# Designing a minibinder against a bacterial helix-turn-helix protein

The target is a bacterial helix-turn-helix protein.

Target sequence: MRASATQEETFAKRISQALARARLDADMTQGQVSEALGVNTETISRFERGHTAPPLFRLFELAEVYSVPPETLIAGGEGRSLDPARDVTALNVSR

Starting binder: MREELRRALRRFMERLRRADEKISYEELFELFREIVRIIFEELGIEDEEEIREVAQEEAESFEEYRRRRRARQ

In silico complex, binder last:
Amino acid sequence: MRASATQEETFAKRISQALARARLDADMTQGQVSEALGVNTETISRFERGHTAPPLFRLFELAEVYSVPPETLIAGGEGRSLDPARDVTALNVSR
Amino acid sequence: MREELRRALRRFMERLRRADEKISYEELFELFREIVRIIFEELGIEDEEEIREVAQEEAESFEEYRRRRRARQ
Repeated sequence: MRASATQEETFAKRISQALARARLDADMTQGQVSEALGVNTETISRFERGHTAPPLFRLFELAEVYSVPPETLIAGGEGRSLDPARDVTALNVSR
Repeated sequence: MREELRRALRRFMERLRRADEKISYEELFELFREIVRIIFEELGIEDEEEIREVAQEEAESFEEYRRRRRARQ
């Protein structure tokens, strides 16, 4: 079975949704997260768009920053959908 | 299962943070394979070949991160 690329895309999608949700719930901007990890803000944006799956060690660091159990990011990414209306409201407050 | 997963993930991260240049690649790969297997079981994925492939990618990413960290400075 040749599923590595397909499995990575599915894994990245699950994680991207969970990451964006966890960041918004923690009331943090992508910039604040990038400063906490010492990476570029664009890196955080790519993780949240599902373009690049974060390495596991980054995922665990993000769980610490967001104060969530790491399994929530890995296993529970489909628990809640992202809501654009909430995202707009969070942007207003975070700025 | 969630509590066991959380404990395993925390232990893995503590080992990884302490395992700088002294951990062999083989030992690093086994650490990643173990944690990837646990995560995949939680997700309902039981493909051992996929577990090995992902663990290899994760181990290589960590090695590159360590090398870049030393060189970038």

Every structure and binding outcome here comes from prediction rather than from measurement.

## Step 1: L16I

L16I is predicted to leave stability about the same and is not kept. It swaps one hydrophobic isomer for another in the binder's first helix. Neither version can be placed reliably on the target, so there are no contacts to compare.

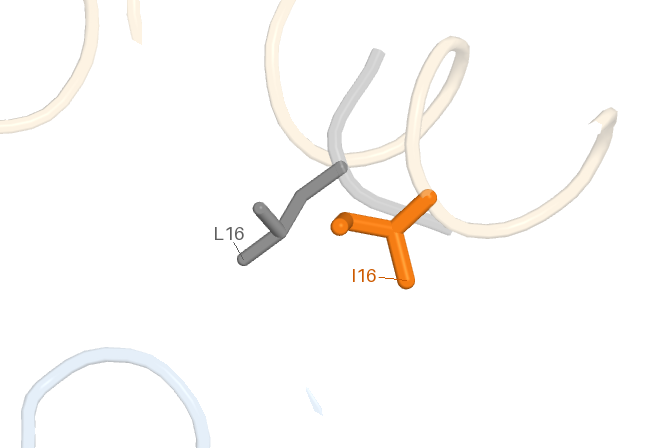
L16I with the old binder laid onto the new pose, the old side chain gray and the new one orange; target residues, blue in close-ups, are too distant to appear. These views use one predicted model apiece and draw its polar contacts as dashes; a bond that most other predictions lack is treated as absent in the text.

## Step 2: R6N+F62I

With R6N+F62I, the design is expected to be a weaker binder, and the starting sequence remains the working design. Helix 1 loses a positive charge and helix 3 an aromatic ring. The binding mode is still uncertain, so contacts cannot explain the decline.

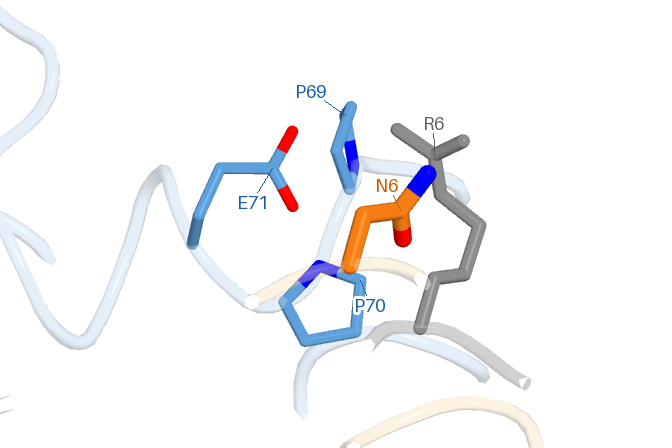
R6N beside target P69, P70 and E71.

## Step 3: L9I

L9I is predicted to stabilize the complex and is carried forward. The binder now has a defined position, with I9 in helix 1 resting against target F60 and P70. Isoleucine matches leucine in size but branches closer to the backbone, a shape that may fit this nonpolar patch better.

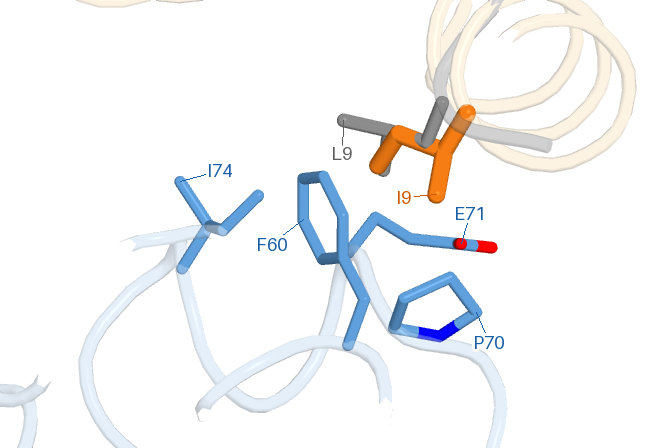
L9I with target F60, P70, E71 and I74.

## Step 4: R17K+E58I

R17K+E58I is predicted to destabilize the complex greatly and is dropped. In the working design, R17 in helix 1 forms a salt bridge with target E64. Binder E58 in helix 3 lies against target P55 and L56 and hydrogen bonds to the L56 backbone. The variant has no reliable placement. Isoleucine's side chain cannot hydrogen bond, a plausible cost, though the lysine may also contribute.

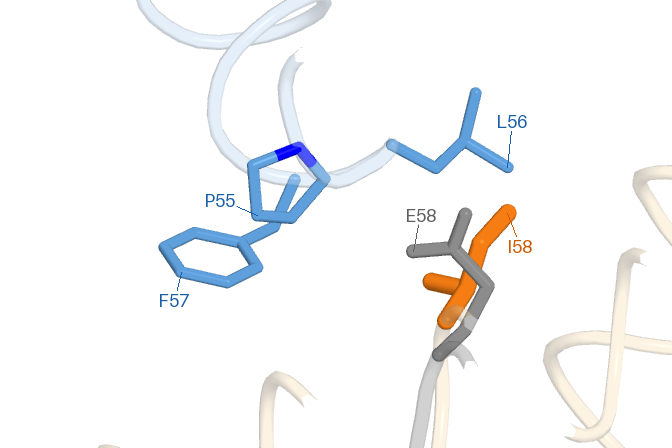
E58I near target P55, L56 and F57.

## Step 5: E50R+E58N

A much stronger binder is expected from E50R+E58N, and both helix 3 changes enter the working design. Binder E50 only grazed target S4, whereas R50 lies against target R2 and E8 and forms a salt bridge with E8, despite the like charge of target R2. Binder N58 gives up target P55 but keeps both the packing and the backbone hydrogen bond with L56.

The binder also shifts, bringing its F32, I39 and I45 against target L56, F11 and S4, respectively. This step alone cannot divide the credit between the two changes.

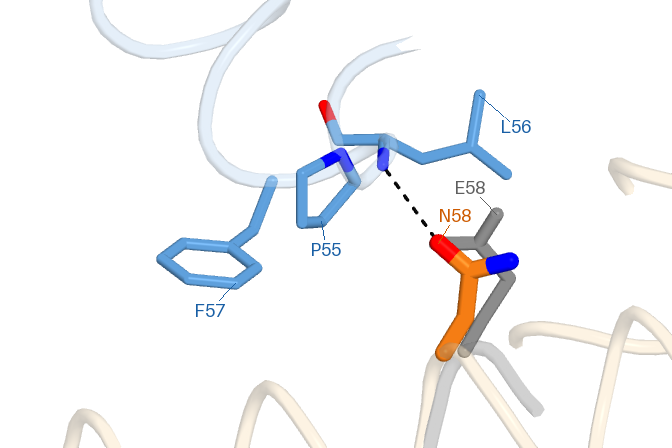
E58N near target P55, L56 and F57.

## Step 6: R2L+R50E

R2L+R50E is predicted to destabilize the complex severely and is discarded. In helix 1, binder R2 only brushed target E71, T72, A75 and G76, while L2 settles on A75. Restoring binder E50 removes the salt bridge to target E8 and leaves that position without a lasting partner.

The binder moves. Helix 1 gains contacts with target P70, A75 and G76, but binder I39, I45 and Y65 leave target I74, S4 and F57, respectively. Either change could be responsible.

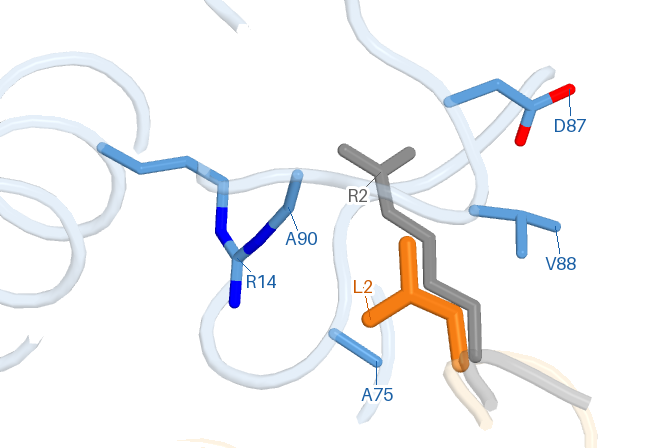
R2L with target R14, A75, D87, V88 and A90, the old binder laid onto the new pose.

## Step 7: L5G+V36Y+L43K

The L5G+V36Y+L43K variant is expected to be a far weaker binder and is set aside. Before, binder L5 in helix 1 lay against target E71 and I74. In helix 2, V36 grazed target L56, while L43 met target F11 and made a backbone hydrogen bond to Q7. Now no dependable pose remains. Removing a side chain, adding bulk and putting a charge on a nonpolar surface could each do harm.

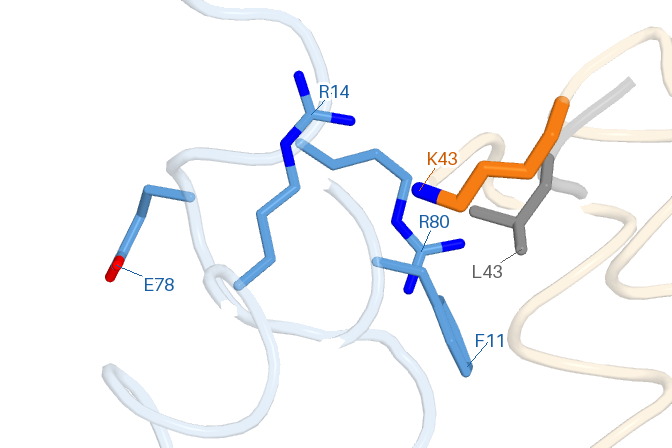
L43K among target F11, R14, E78 and R80.

## Step 8: R2M

On its own, R2M is predicted to destabilize the complex sharply, so the working design stands. Methionine replaces the arginine's glancing contacts with packing on target A75, and the binder shifts much as in step 6. Helix 1 gains contacts, including a salt bridge from R10 to target E71, while binder I39, I45 and Y65 lose the same partners as before. The gains on one helix apparently fail to repay the losses elsewhere.

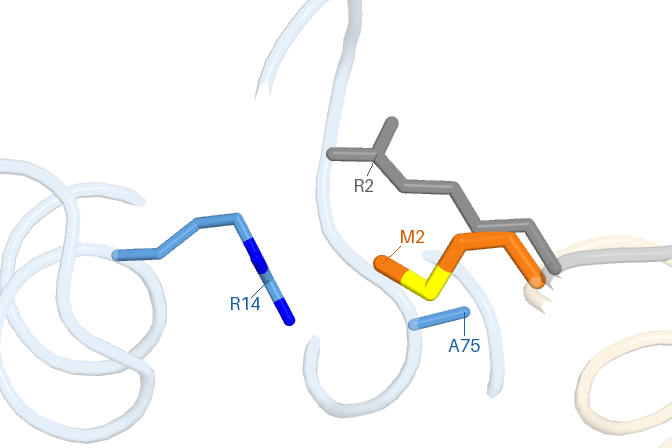
R2M with target R14 and A75, the old binder laid onto the new pose.

## Step 9: I9K+I45K

I9K+I45K is expected to give a much weaker binder and is not adopted. Binder I9 sat on target F60 and P70, and I45, in the loop after helix 2, sat on target S4. With the lysines, the binder's placement becomes uncertain. Burying a charge against target F60 is a likely penalty, but the two changes are not separated.

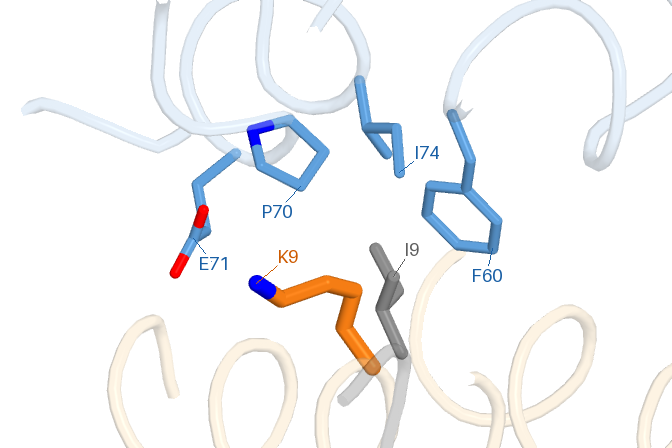
I9K with target F60, P70, E71 and I74.

## Step 10: R6Y+N58M+Y65W

Together, R6Y+N58M+Y65W are predicted to destabilize the complex greatly, and none is kept. Binder R6 lay against target E71, N58 hydrogen bonded to the target L56 backbone, and Y65 in helix 3 touched target F57 and hydrogen bonded to E61. The variant's contacts cannot be assigned reliably. As in step 4, binder position 58 loses its polar group, but the larger rings could also interfere.

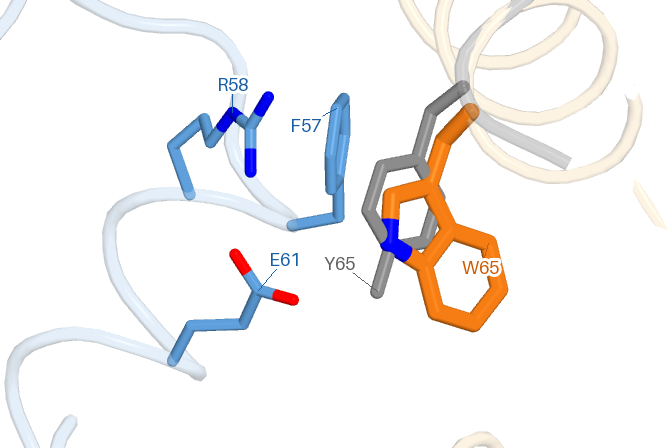
Y65W with target F57, R58 and E61, the variant laid onto the earlier design's pose.

## Step 11: F40Y

F40Y is predicted to stabilize the complex and joins the working design. This helix 2 ring already rested on target E8. Tyrosine preserves that contact and adds a hydrogen bond, probably the source of the gain, since a hydroxyl pairs well with a carboxylate. Binder R2 also settles against target A75.

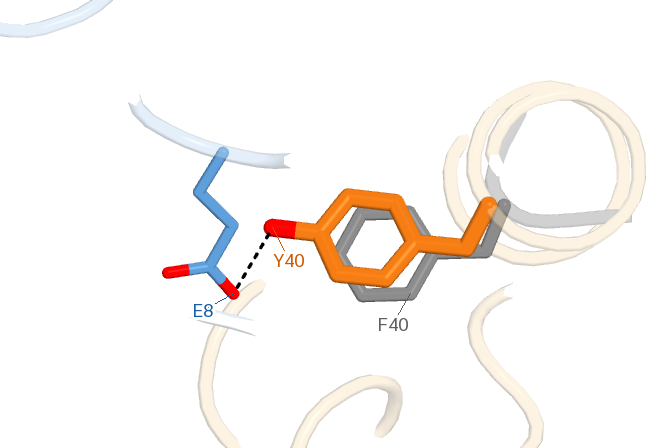
F40Y beside target E8.

## Step 12: R6L+F32L

A weaker binder is expected from R6L+F32L, so both changes are dropped. Binder position 6 still meets target E71, and position 32 in helix 2 still meets target L56, although binder R2 loses its hold on target A75. The smaller side chains may cover their partners less well, but the contacts give no clear explanation.

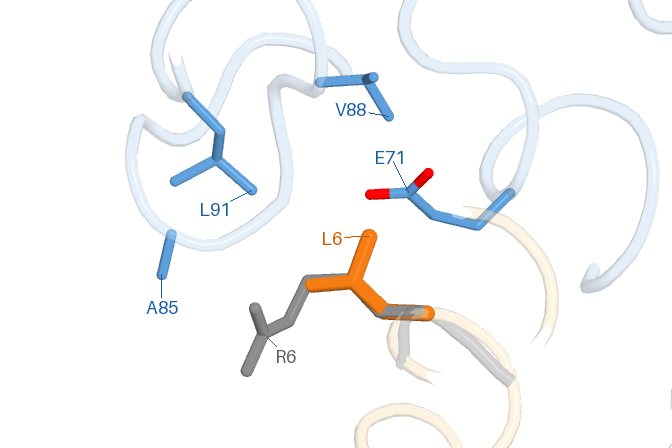
R6L with target E71, A85, V88 and L91, the old binder laid onto the new pose.

## Step 13: R2M+M13L

R2M+M13L is predicted to stabilize the complex, and the pair is retained. Binder R2 touched target A75 and formed a salt bridge with E78, whereas M2 lies against target E71 and A75. Farther along helix 1, L13 keeps the methionine's contact with target F60.

R2M alone was very unfavorable in step 8. It now comes with L13 and Y40, so its effect seems to depend on the rest of the binder, or M13L may outweigh its cost.

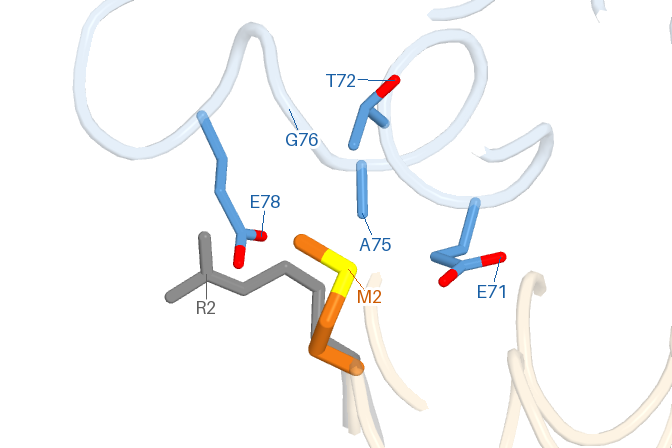
R2M with target E71, T72, A75, G76 and E78.

## Step 14: L5V

With L5V, the design is expected to be a weaker binder, and leucine stays. Binder L5 reaches target E71 and I74, while valine makes no persistent contact, probably because it is too short. New packing of binder I9 on target I74 and binder R50 on target E8 does not appear to compensate.

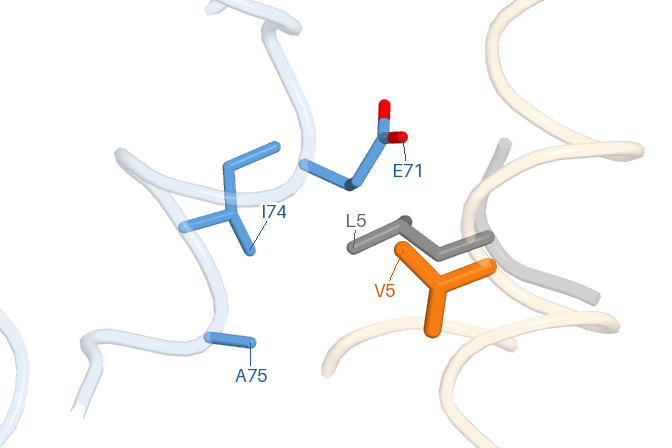
L5V near target E71, I74 and A75.

## Step 15: F12T+S61A+Y65E

F12T+S61A+Y65E is expected to make a stronger binder, and all three changes are carried forward. In helix 3, A61 sits against target P55, which serine only skimmed. Binder E65 keeps the tyrosine's contact with target F57 and adds a salt bridge to target R58. Binder R69 pairs with target E61, though both it and binder R68 come near the like charge of target R58.

Meanwhile, T12 in helix 1 scarcely reaches target F60, where the phenylalanine had rested, and binder I35 also leaves F60. The helix 3 gains plausibly outweigh these losses, but no change is isolated.

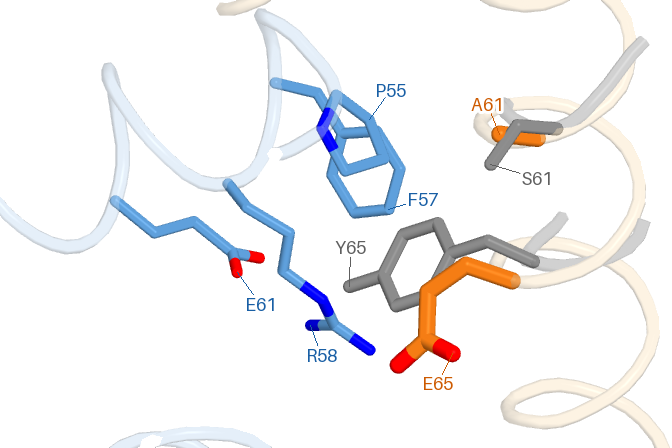
Y65E and S61A with target P55, F57, R58 and E61.

## Step 16: F62H

F62H leaves predicted stability essentially unchanged, and the working design keeps phenylalanine. Either ring lies against target F57 from helix 3, suggesting that this contact tolerates a smaller, more polar aromatic group.

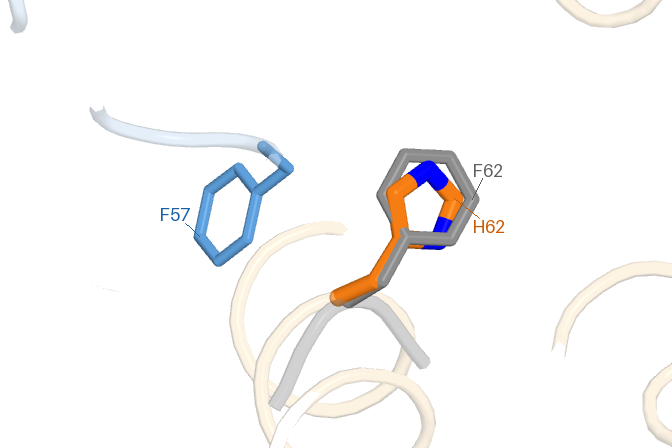
F62H beside target F57.

## Step 17: R33L

The R33L variant is expected to bind about as well as the working design and is not kept. Neither side chain at this helix 2 position makes lasting contact with the target, which fits the neutral result.

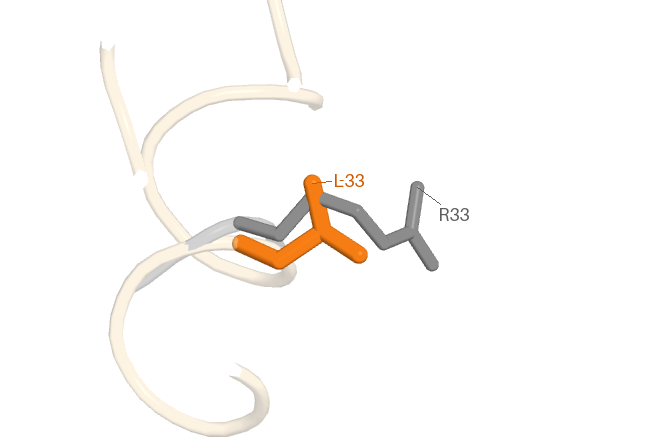
R33L, with no target residue near enough to be drawn.

## What the target wants from a binder

The best design overall emerges from step 15 and is expected to be a far stronger binder than the start. It carries R2M+L9I+F12T+M13L+F40Y+E50R+E58N+S61A+Y65E.

Final binder: MMEELRRAIRRTLERLRRADEKISYEELFELFREIVRIIYEELGIEDEERIREVAQENAEAFEEERRRRRARQ

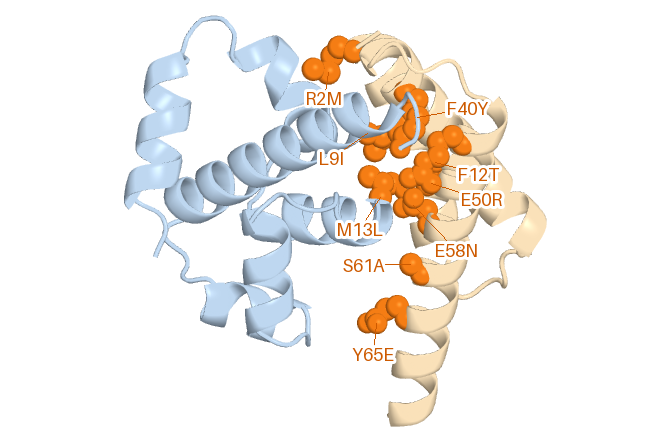
The final complex, with the target pale blue, the binder pale orange and side chains that differ from the start as orange spheres.

The predictions favor a hydrophobic contact surface shared among all three binder helices. Helix 1 presents leucine at 5 to target E71 and I74, and isoleucine at 9 to target F60 and P70, flanked by binder M2 and L13. Helix 2 places F32 and I35 on target L56, and I39 and L43 on target F11. Helix 3 offers a small side chain at 61 to target P55 and a ring at 62 to target F57.

Around this surface, the favored designs match polar partners. Binder Y40 and R50 offer a hydroxyl and a positive charge to target E8, and binder N58 hydrogen bonds to the target L56 backbone. Binder E65 and R69 complement the charges of target R58 and E61.

The predictions argue against shortening binder position 5. Less directly, because the changes came in groups, they disfavor lysine at 9, 43 or 45, glutamate at 50 and a nonpolar side chain at 58. They also disfavor extra helix 1 contacts that come at the expense of the other helices, so a change at binder position 2 is best judged across the whole interface.